The target was a phage protein from Listeria, or possibly one domain of it, and the binder was a nanobody of 118 residues. The site combined helical surfaces near the start and middle of the target chain with two loops and their neighboring residues.

Target sequence: MDHNSETIRRFREQLKASRLAYRKHVLRIAHMSDNVARVEAQEKLEGMEETNKELQESYLLATIAEEEDILFGMNSNFDDLLLMQLRNKYELSGRQLAQLFGVASDVVYQRIKCVEGGKA

Starting nanobody: QVQLVESGGGLVQAGGSLRLSCVVSGSISGTNNMGWYRQAPGKQRELVAAINSIGITKYVDSVKGRFTISKDNAKKTVYLQMNSLKPEDTADYFCNLGYSGGKYVEVWGQGTQVTVSS

Predicted structure:
Amino acid sequence: MDHNSETIRRFREQLKASRLAYRKHVLRIAHMSDNVARVEAQEKLEGMEETNKELQESYLLATIAEEEDILFGMNSNFDDLLLMQLRNKYELSGRQLAQLFGVASDVVYQRIKCVEGGKA
Amino acid sequence: QVQLVESGGGLVQAGGSLRLSCVVSGSISGTNNMGWYRQAPGKQRELVAAINSIGITKYVDSVKGRFTISKDNAKKTVYLQMNSLKPEDTADYFCNLGYSGGKYVEVWGQGTQVTVSS
Repeated sequence: MDHNSETIRRFREQLKASRLAYRKHVLRIAHMSDNVARVEAQEKLEGMEETNKELQESYLLATIAEEEDILFGMNSNFDDLLLMQLRNKYELSGRQLAQLFGVASDVVYQRIKCVEGGKA
Repeated sequence: QVQLVESGGGLVQAGGSLRLSCVVSGSISGTNNMGWYRQAPGKQRELVAAINSIGITKYVDSVKGRFTISKDNAKKTVYLQMNSLKPEDTADYFCNLGYSGGKYVEVWGQGTQVTVSS
């Protein structure tokens, strides 16, 4: 298994484990009778939700970068057509597109603004 | 300001191994990609390997299976492990940061020479 496939697999397994831990914690809260303990457990649950969102995003972006053969640095294939295709295909935010291509968010937002303004 | 310092180059026999290091100093904000490039005398600088912020790597075909790019975020260091070296790998190797600040900006190091003897 090559490095990129292993990286994507690690994200997938981490996400699966994190989601399972979340579900187990929800069940534990459902059986708690101590109000102070329940509040503390609820705060931990919120942290687990953030971890899940981060892992899901990492998994998504890693998968897209590999599947779409995203190039970066001096050999970047970053252009308006690919940018808009990926935005529409995967419903990515400007921030996610910036992370995917390794460019500043302002660059992505300005490119999107220009493309959409040119249609008007 | 961002500075890149390469090290680990040298003279090695064909079939040997070297590990290049690139230490990043200074303040970096935002998303960035790091890469290794090489330039042989009389040739243009070419991409060797790159790694993005998520950990996805890309390689030029001539080094796939022999070279490995990696990073250590705690040490602000990017590595290039070069195995099964060939004379055609002889070049000056440069580390590159493909982004810095709010605009795309290339930042390069001084280079480290790799010479592979047959």

All structures and binding effects described here were computed, and none was measured. Residues are numbered sequentially along each chain, without an antibody numbering scheme.

At the start, the nanobody's CDR2 lay across the target's helices and reached the loop bearing Phe72. Framework residues met the target's Met74 and Asn75, while CDR1 and CDR3 approached its stretch from Phe101 to Ala104. Each mutant was built from and compared with the reference, meaning the best design up to that point.

The first mutant combined I54K and G55S in CDR2 and was predicted to weaken binding greatly. The binder's Ile54 had rested against the target's Phe11, Leu61 and Ala62, and its Gly55 backbone had hydrogen-bonded to the target's His3. The mutant could not be placed reliably. A charge on a hydrophobic patch or the loss of glycine's flexibility could each be responsible.

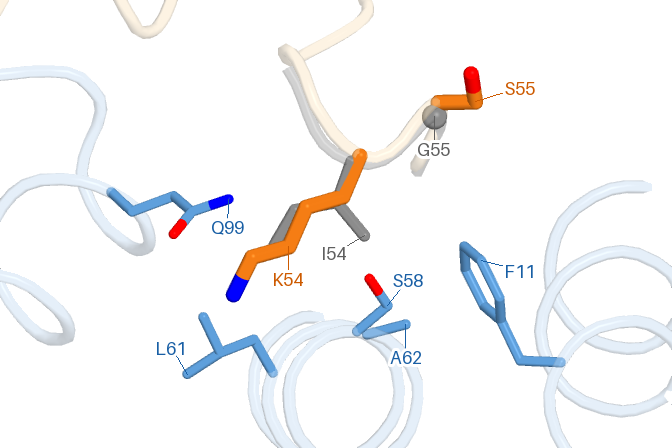
I54K and G55S are overlaid on the reference pose near the target's Phe11, Leu61 and Ala62, with old side chains gray, new ones orange and target residues blue. The close-ups each come from a single predicted structure, whose polar contacts are dashed; the text goes by what most predictions agree on, which may be fewer bonds.

N52L, also in CDR2, was predicted to strengthen binding greatly and became the reference. Both asparagine and leucine touched the target's Phe72, but a nonpolar side chain probably suited that ring better. The binder's Leu47 also reached the target's Leu71. Meanwhile the binder's Lys58 gave up Phe72 and its salt bridges to Glu66 and Asp69, and bonded to the Glu68 backbone.

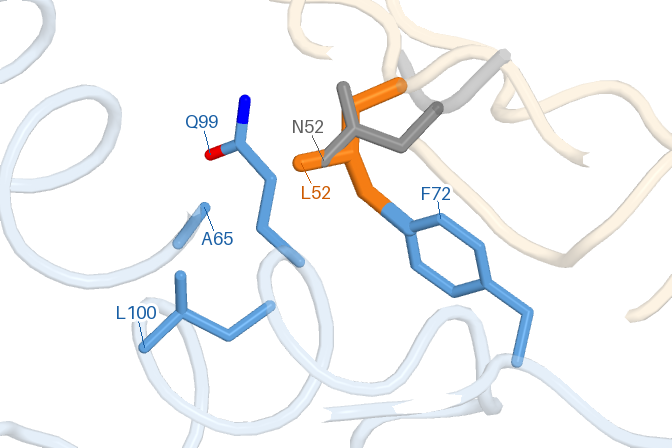
N52L is shown with the target's Ala65, Phe72, Gln99 and Leu100.

Pairing K58R in CDR2 with Y99F in CDR3 weakened predicted binding. Lysine had hydrogen-bonded to the target's backbone at Ala65 and Glu68, whereas arginine bonded at Ala65 and Glu66 and formed salt bridges with Glu66 and Asp69. Phenylalanine lost tyrosine's contact with the target's Val103. The added charge pairs did not make the combination favorable.

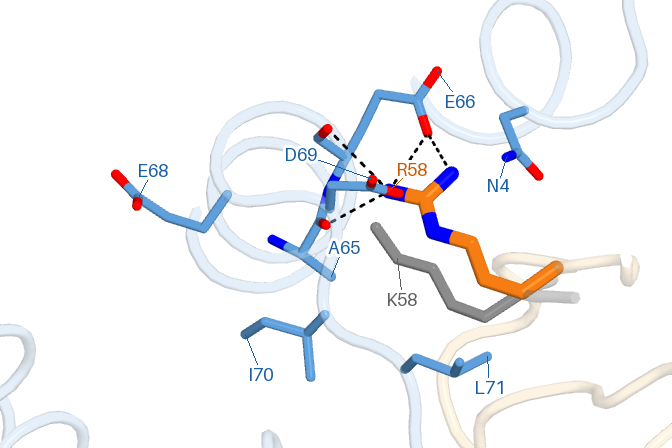
K58R is shown with the target's Ala65, Glu66, Glu68 and Asp69.

G55Y with I56F was predicted to weaken binding sharply, and no dependable complex emerged. In the reference, the binder's Gly55 bonded to the target's His3, and Ile56 nestled among the target's Asn4, Thr7, Ile8, Ala62 and Ala65. Two aromatic rings may have been too bulky for a CDR2 segment lying so close to the helices.

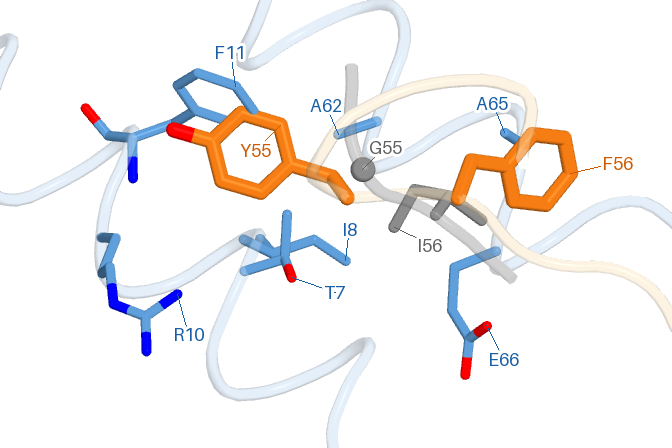
G55Y and I56F are overlaid on the reference pose near the target's Thr7, Ile8, Phe11 and Ala62.

For L52K with Y59M, both in CDR2, the prediction was much weaker binding. Lysine left the target's Phe72, which leucine had touched, for Ile70 and the Leu100 backbone. Methionine lost tyrosine's faint contact with the target's Leu71. Giving up the hydrophobic pairing with Phe72 was the likelier cost, though the substitutions were not separated.

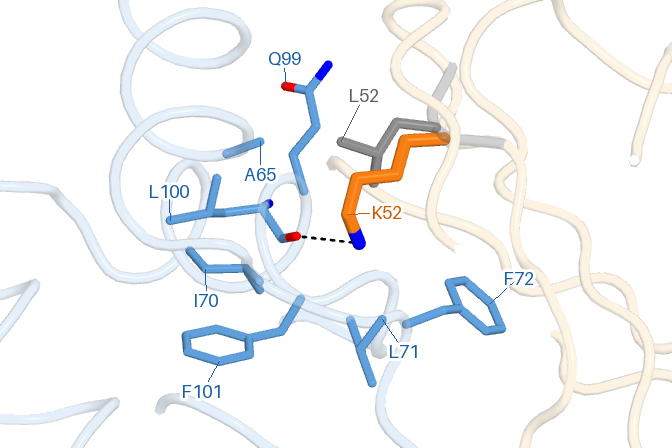
L52K is shown with the target's Ile70, Phe72 and Leu100.

I56P was predicted to weaken binding severely. The contacts of the binder's Ile56 with the target's helices gave way to an uncertain placement. Proline reaches less far and constrains the backbone, so it probably could neither fill the space nor preserve the shape of CDR2.

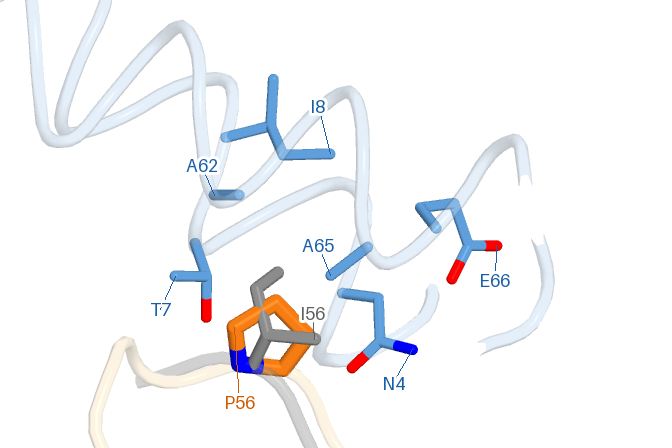
I56P is shown with the target's Asn4, Thr7, Ile8, Ala62 and Ala65.

Y59F in CDR2 together with Y99L in CDR3 was predicted to strengthen binding, and both were carried into the new reference. Position 59 still only grazed the target's Leu71. Position 99 exchanged contact with the target's Val103 for a main-chain hydrogen bond to Ala104. The binder's Asn33, Leu47 and Ser100 gained contacts with the target's Gly73, Met74 and Ala98, respectively. Leucine may have let CDR3 settle closer, but neither substitution was tested alone.

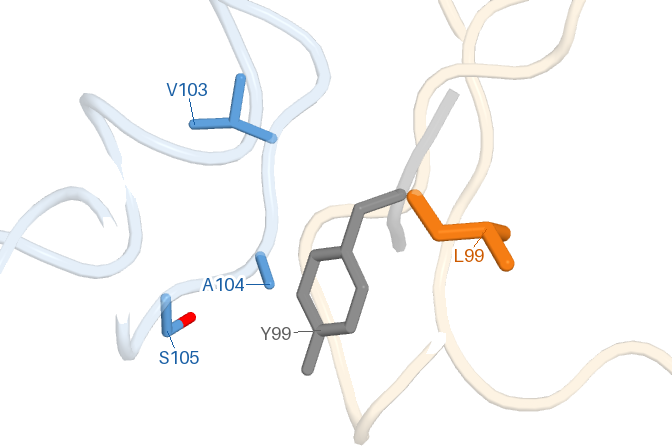
Y99L is shown with the target's Val103, Ala104 and Ser105.

A mutant carrying I56F and the reversion F59Y was predicted to bind far more weakly. It yielded no trustworthy arrangement to replace the helix contacts of the binder's Ile56. Tyr59 had been present in earlier well-defined complexes, so suspicion fell mainly on phenylalanine crowding position 56.

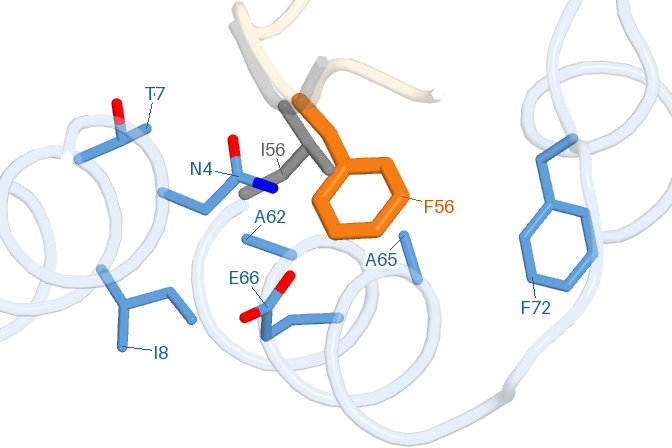
I56F is overlaid on the reference pose near the target's Thr7, Ile8, Ala62 and Ala65.

I54W greatly weakened predicted binding. Tryptophan kept isoleucine's contacts with the target's Phe11, Ser58, Leu61 and Ala62 and added Gln99 and Leu100. However, the nanobody moved, and its Asn33 and Leu99 lost their hydrogen bonds to the target's Gly73 and Ala104. The large ring apparently fitted only at the expense of the wider interface.

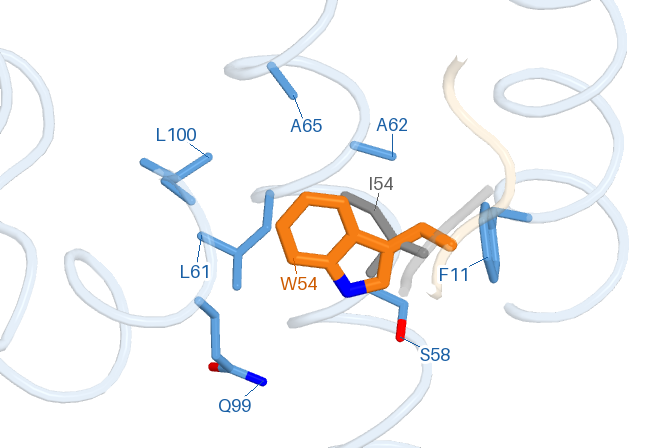
I54W is shown with the target's Phe11, Leu61, Gln99 and Leu100.

I54V was predicted to weaken binding. The shorter side chain still met the target's Leu61 and Ala62 but no longer reached Phe11 or Ser58, suggesting an underfilled patch. The binder's Leu52 also lost the target's Phe72, and the bonds to Gly73 and Ala104 disappeared.

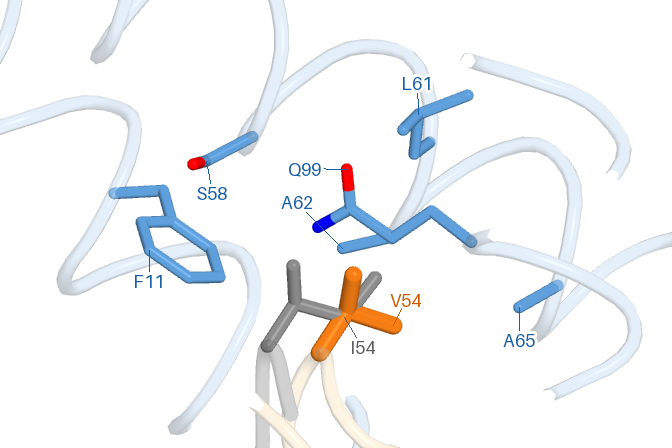
I54V is shown with the target's Phe11, Ser58, Leu61 and Ala62.

With I56T, predicted binding weakened drastically and the nanobody's position became uncertain. Threonine branches like isoleucine but is smaller and carries a hydroxyl, which probably suited the target's nonpolar Ile8, Ala62 and Ala65 poorly.

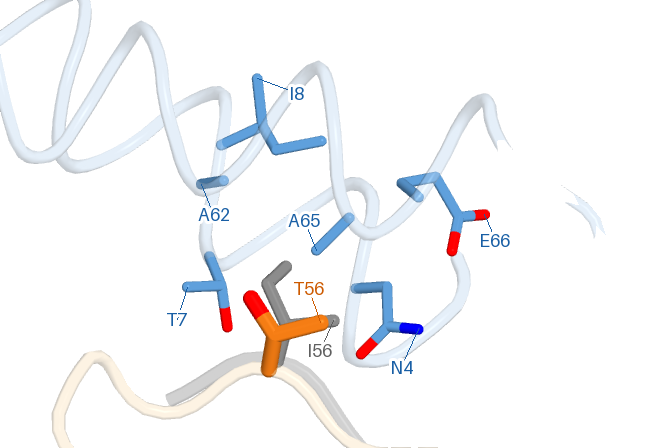
I56T is overlaid on the reference pose near the target's Ile8, Ala62 and Ala65.

I54L was predicted to weaken binding. Leucine retained the target's Ser58 and Leu61 but lost Phe11 and Ala62, and the binder's Tyr37 lost its hydrogen bond to the target's Met74. Since leucine and isoleucine are the same size, the position of the branch seemed to matter.

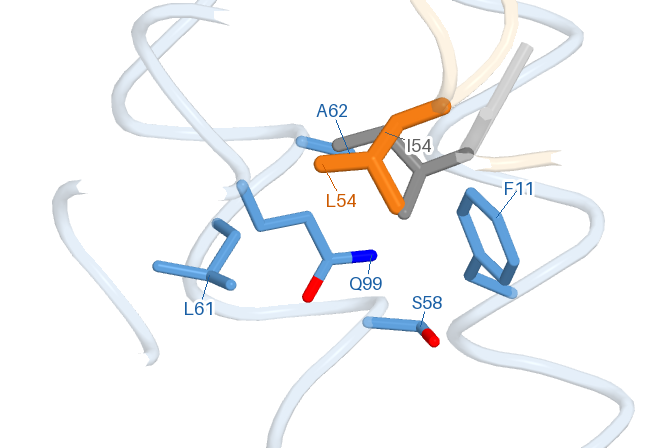
I54L is shown with the target's Phe11, Ser58, Leu61 and Ala62.

In CDR1, N33Y gave weaker predicted binding. Asparagine had hydrogen-bonded to the target's backbone at Gly73, Gln99 and Leu100, linking two parts of the site. Tyrosine instead lay against Phe72, Gly73 and Gly102. Although the binder's Asn32 gained contacts, the added surface apparently did not repay the lost bonds.

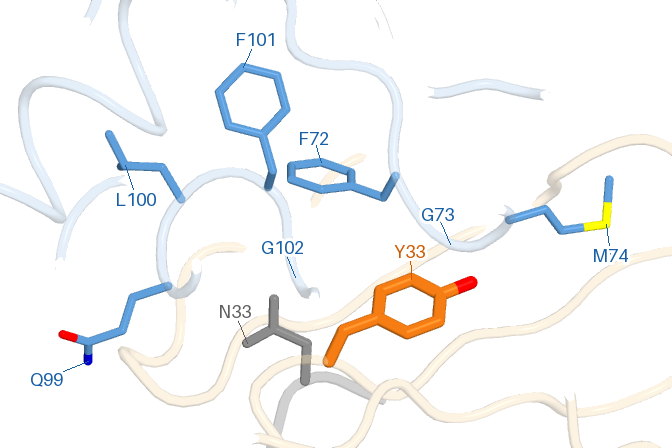
N33Y is shown with the target's Phe72, Gly73, Gln99, Leu100 and Gly102.

T57P in CDR2 was predicted to weaken binding greatly, leaving no reliable model of the complex. Threonine had touched the target's His3 and bonded to Asn4 through both backbone and side chain. Proline has neither an amide hydrogen nor a hydroxyl, so it probably broke that attachment.

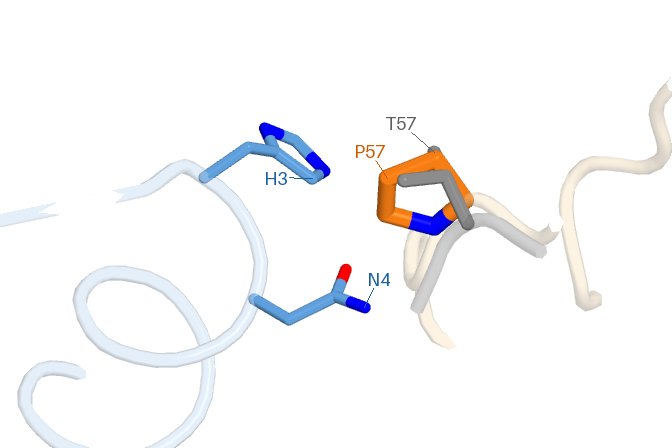
T57P is overlaid on the reference pose beside the target's His3 and Asn4.

K58R, this time alone, weakened predicted binding by a large margin. Arginine kept contact with the target's Leu71 but traded lysine's bonds to the Ala65 and Glu68 backbone for a salt bridge with Asp69. The nanobody shifted and lost its bonds to the target's Gly73 and Ala104. Lysine's compact ammonium group seemed to fit those backbone carbonyls better.

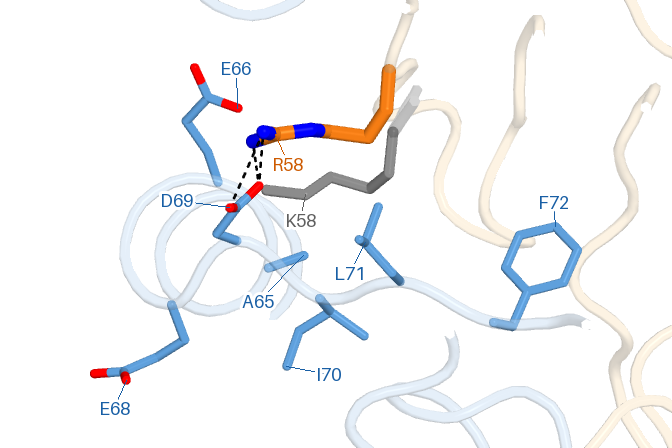
K58R is shown with the target's Ala65, Glu68, Asp69 and Leu71.

L52V was predicted to weaken binding strongly. Valine still touched the target's Phe72 but lost Gly73, and the binder's Tyr37 and Leu47 lost interactions with the target's Met74. Hydrophobicity alone was evidently insufficient, and leucine's reach probably helped seat this target loop.

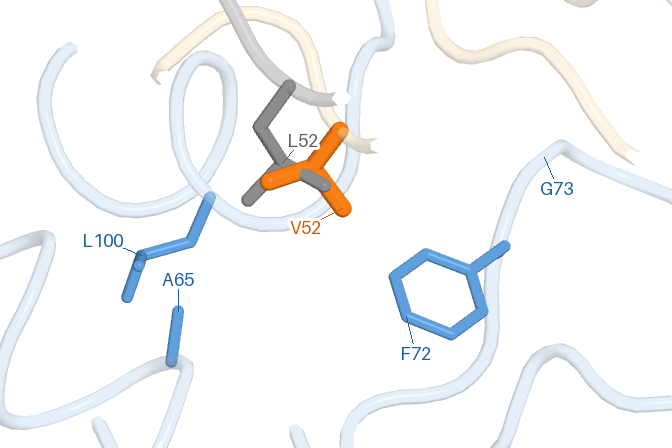
L52V is shown with the target's Ala65, Phe72, Gly73 and Leu100.

In CDR3, S100I was predicted to weaken binding. Serine had lain against the target's Ala98 and Gln99, with its backbone hydrogen-bonded to Ser105. In the repositioned complex, isoleucine merely brushed the target's Met74, Phe78 and Phe101. Its bulk may have prevented the close approach that backbone pairing needs.

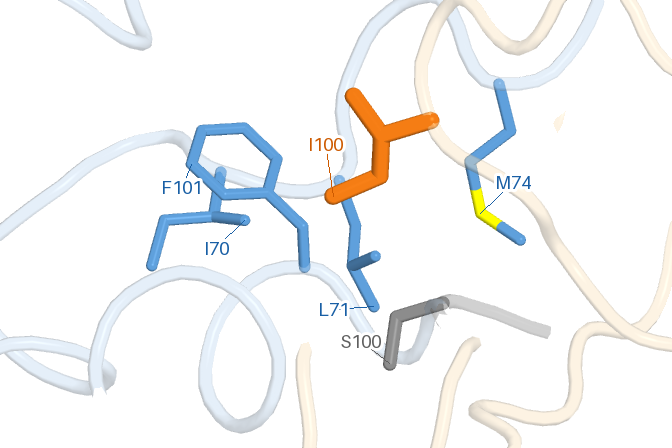
S100I is shown near the target's Leu71, Met74 and Phe101, with the reference binder overlaid on the new pose.

Predicted binding weakened with T57Y. Tyrosine preserved the contact with the target's His3 and the backbone bond to Asn4, but lost threonine's side-chain bond to Asn4, and framework contacts with the target's Met74 thinned. Keeping the backbone bond may explain why tyrosine cost less than proline.

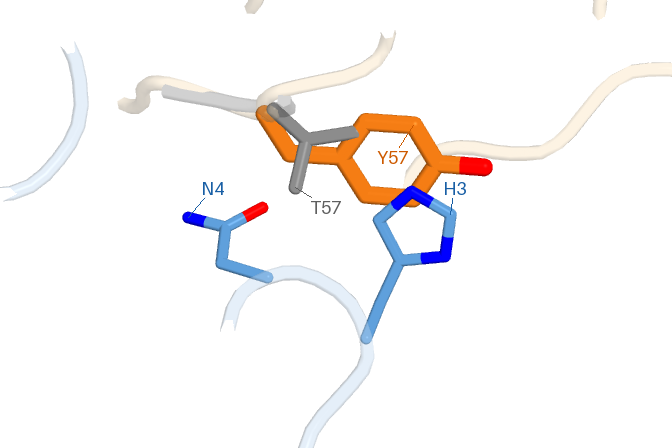
T57Y is shown with the target's His3 and Asn4.

F59S in CDR2 with G98L in CDR3 was predicted to weaken binding greatly. Serine lost phenylalanine's light touch on the target's Leu71. Leucine pressed against the target's Met74, where glycine had only skimmed Gly73, Met74 and Gly102. The binder moved and lost hydrogen bonds to the target's Gly73, Met74 and Ala104. Leucine may have acted as a wedge, though serine could also have contributed.

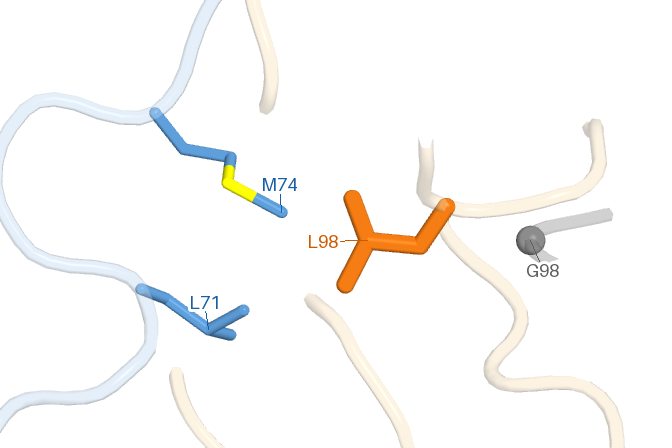
G98L is shown near the target's Leu71 and Met74, with the reference binder overlaid on the new pose.

The best design overall carried N52L, Y59F and Y99L. It was predicted to bind far more strongly than the starting nanobody, with a confidently modelled interface.

Final nanobody: QVQLVESGGGLVQAGGSLRLSCVVSGSISGTNNMGWYRQAPGKQRELVAAILSIGITKFVDSVKGRFTISKDNAKKTVYLQMNSLKPEDTADYFCNLGLSGGKYVEVWGQGTQVTVSS

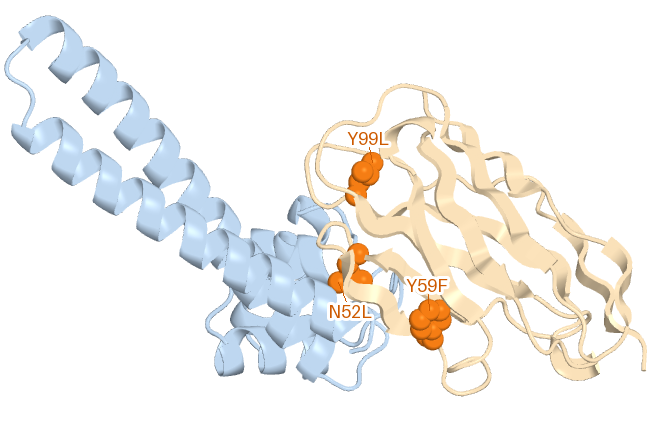
The final complex is shown with the target pale blue, the binder pale orange and the side chains that differ from the start as orange spheres.

For this target, the predictions favored a CDR2 with closely fitted aliphatic side chains: Leu52 against the target's Phe72 and Gly73, Ile54 on its Phe11, Leu61 and Ala62, and Ile56 among its Ile8, Ala62 and Ala65. They also favored polar residues of the right reach, with the binder's Thr57 bonding to the target's Asn4, and its Asn33 and Lys58 bonding to exposed target backbone. In CDR3, Leu99 and a small Ser100 paired with the target's backbone at Ala104 and Ser105, while framework Tyr37 and Leu47 covered the target's Met74. Phe59 was supported only in combination with Leu99, and the glycines at binder positions 55 and 98 were never changed alone.

The predictions argued against shortening or enlarging the fitted hydrophobic side chains, making them polar or charged, and placing proline at binder position 56 or 57. Extra contacts and salt bridges did not compensate when hydrogen bonds to the target's backbone were lost.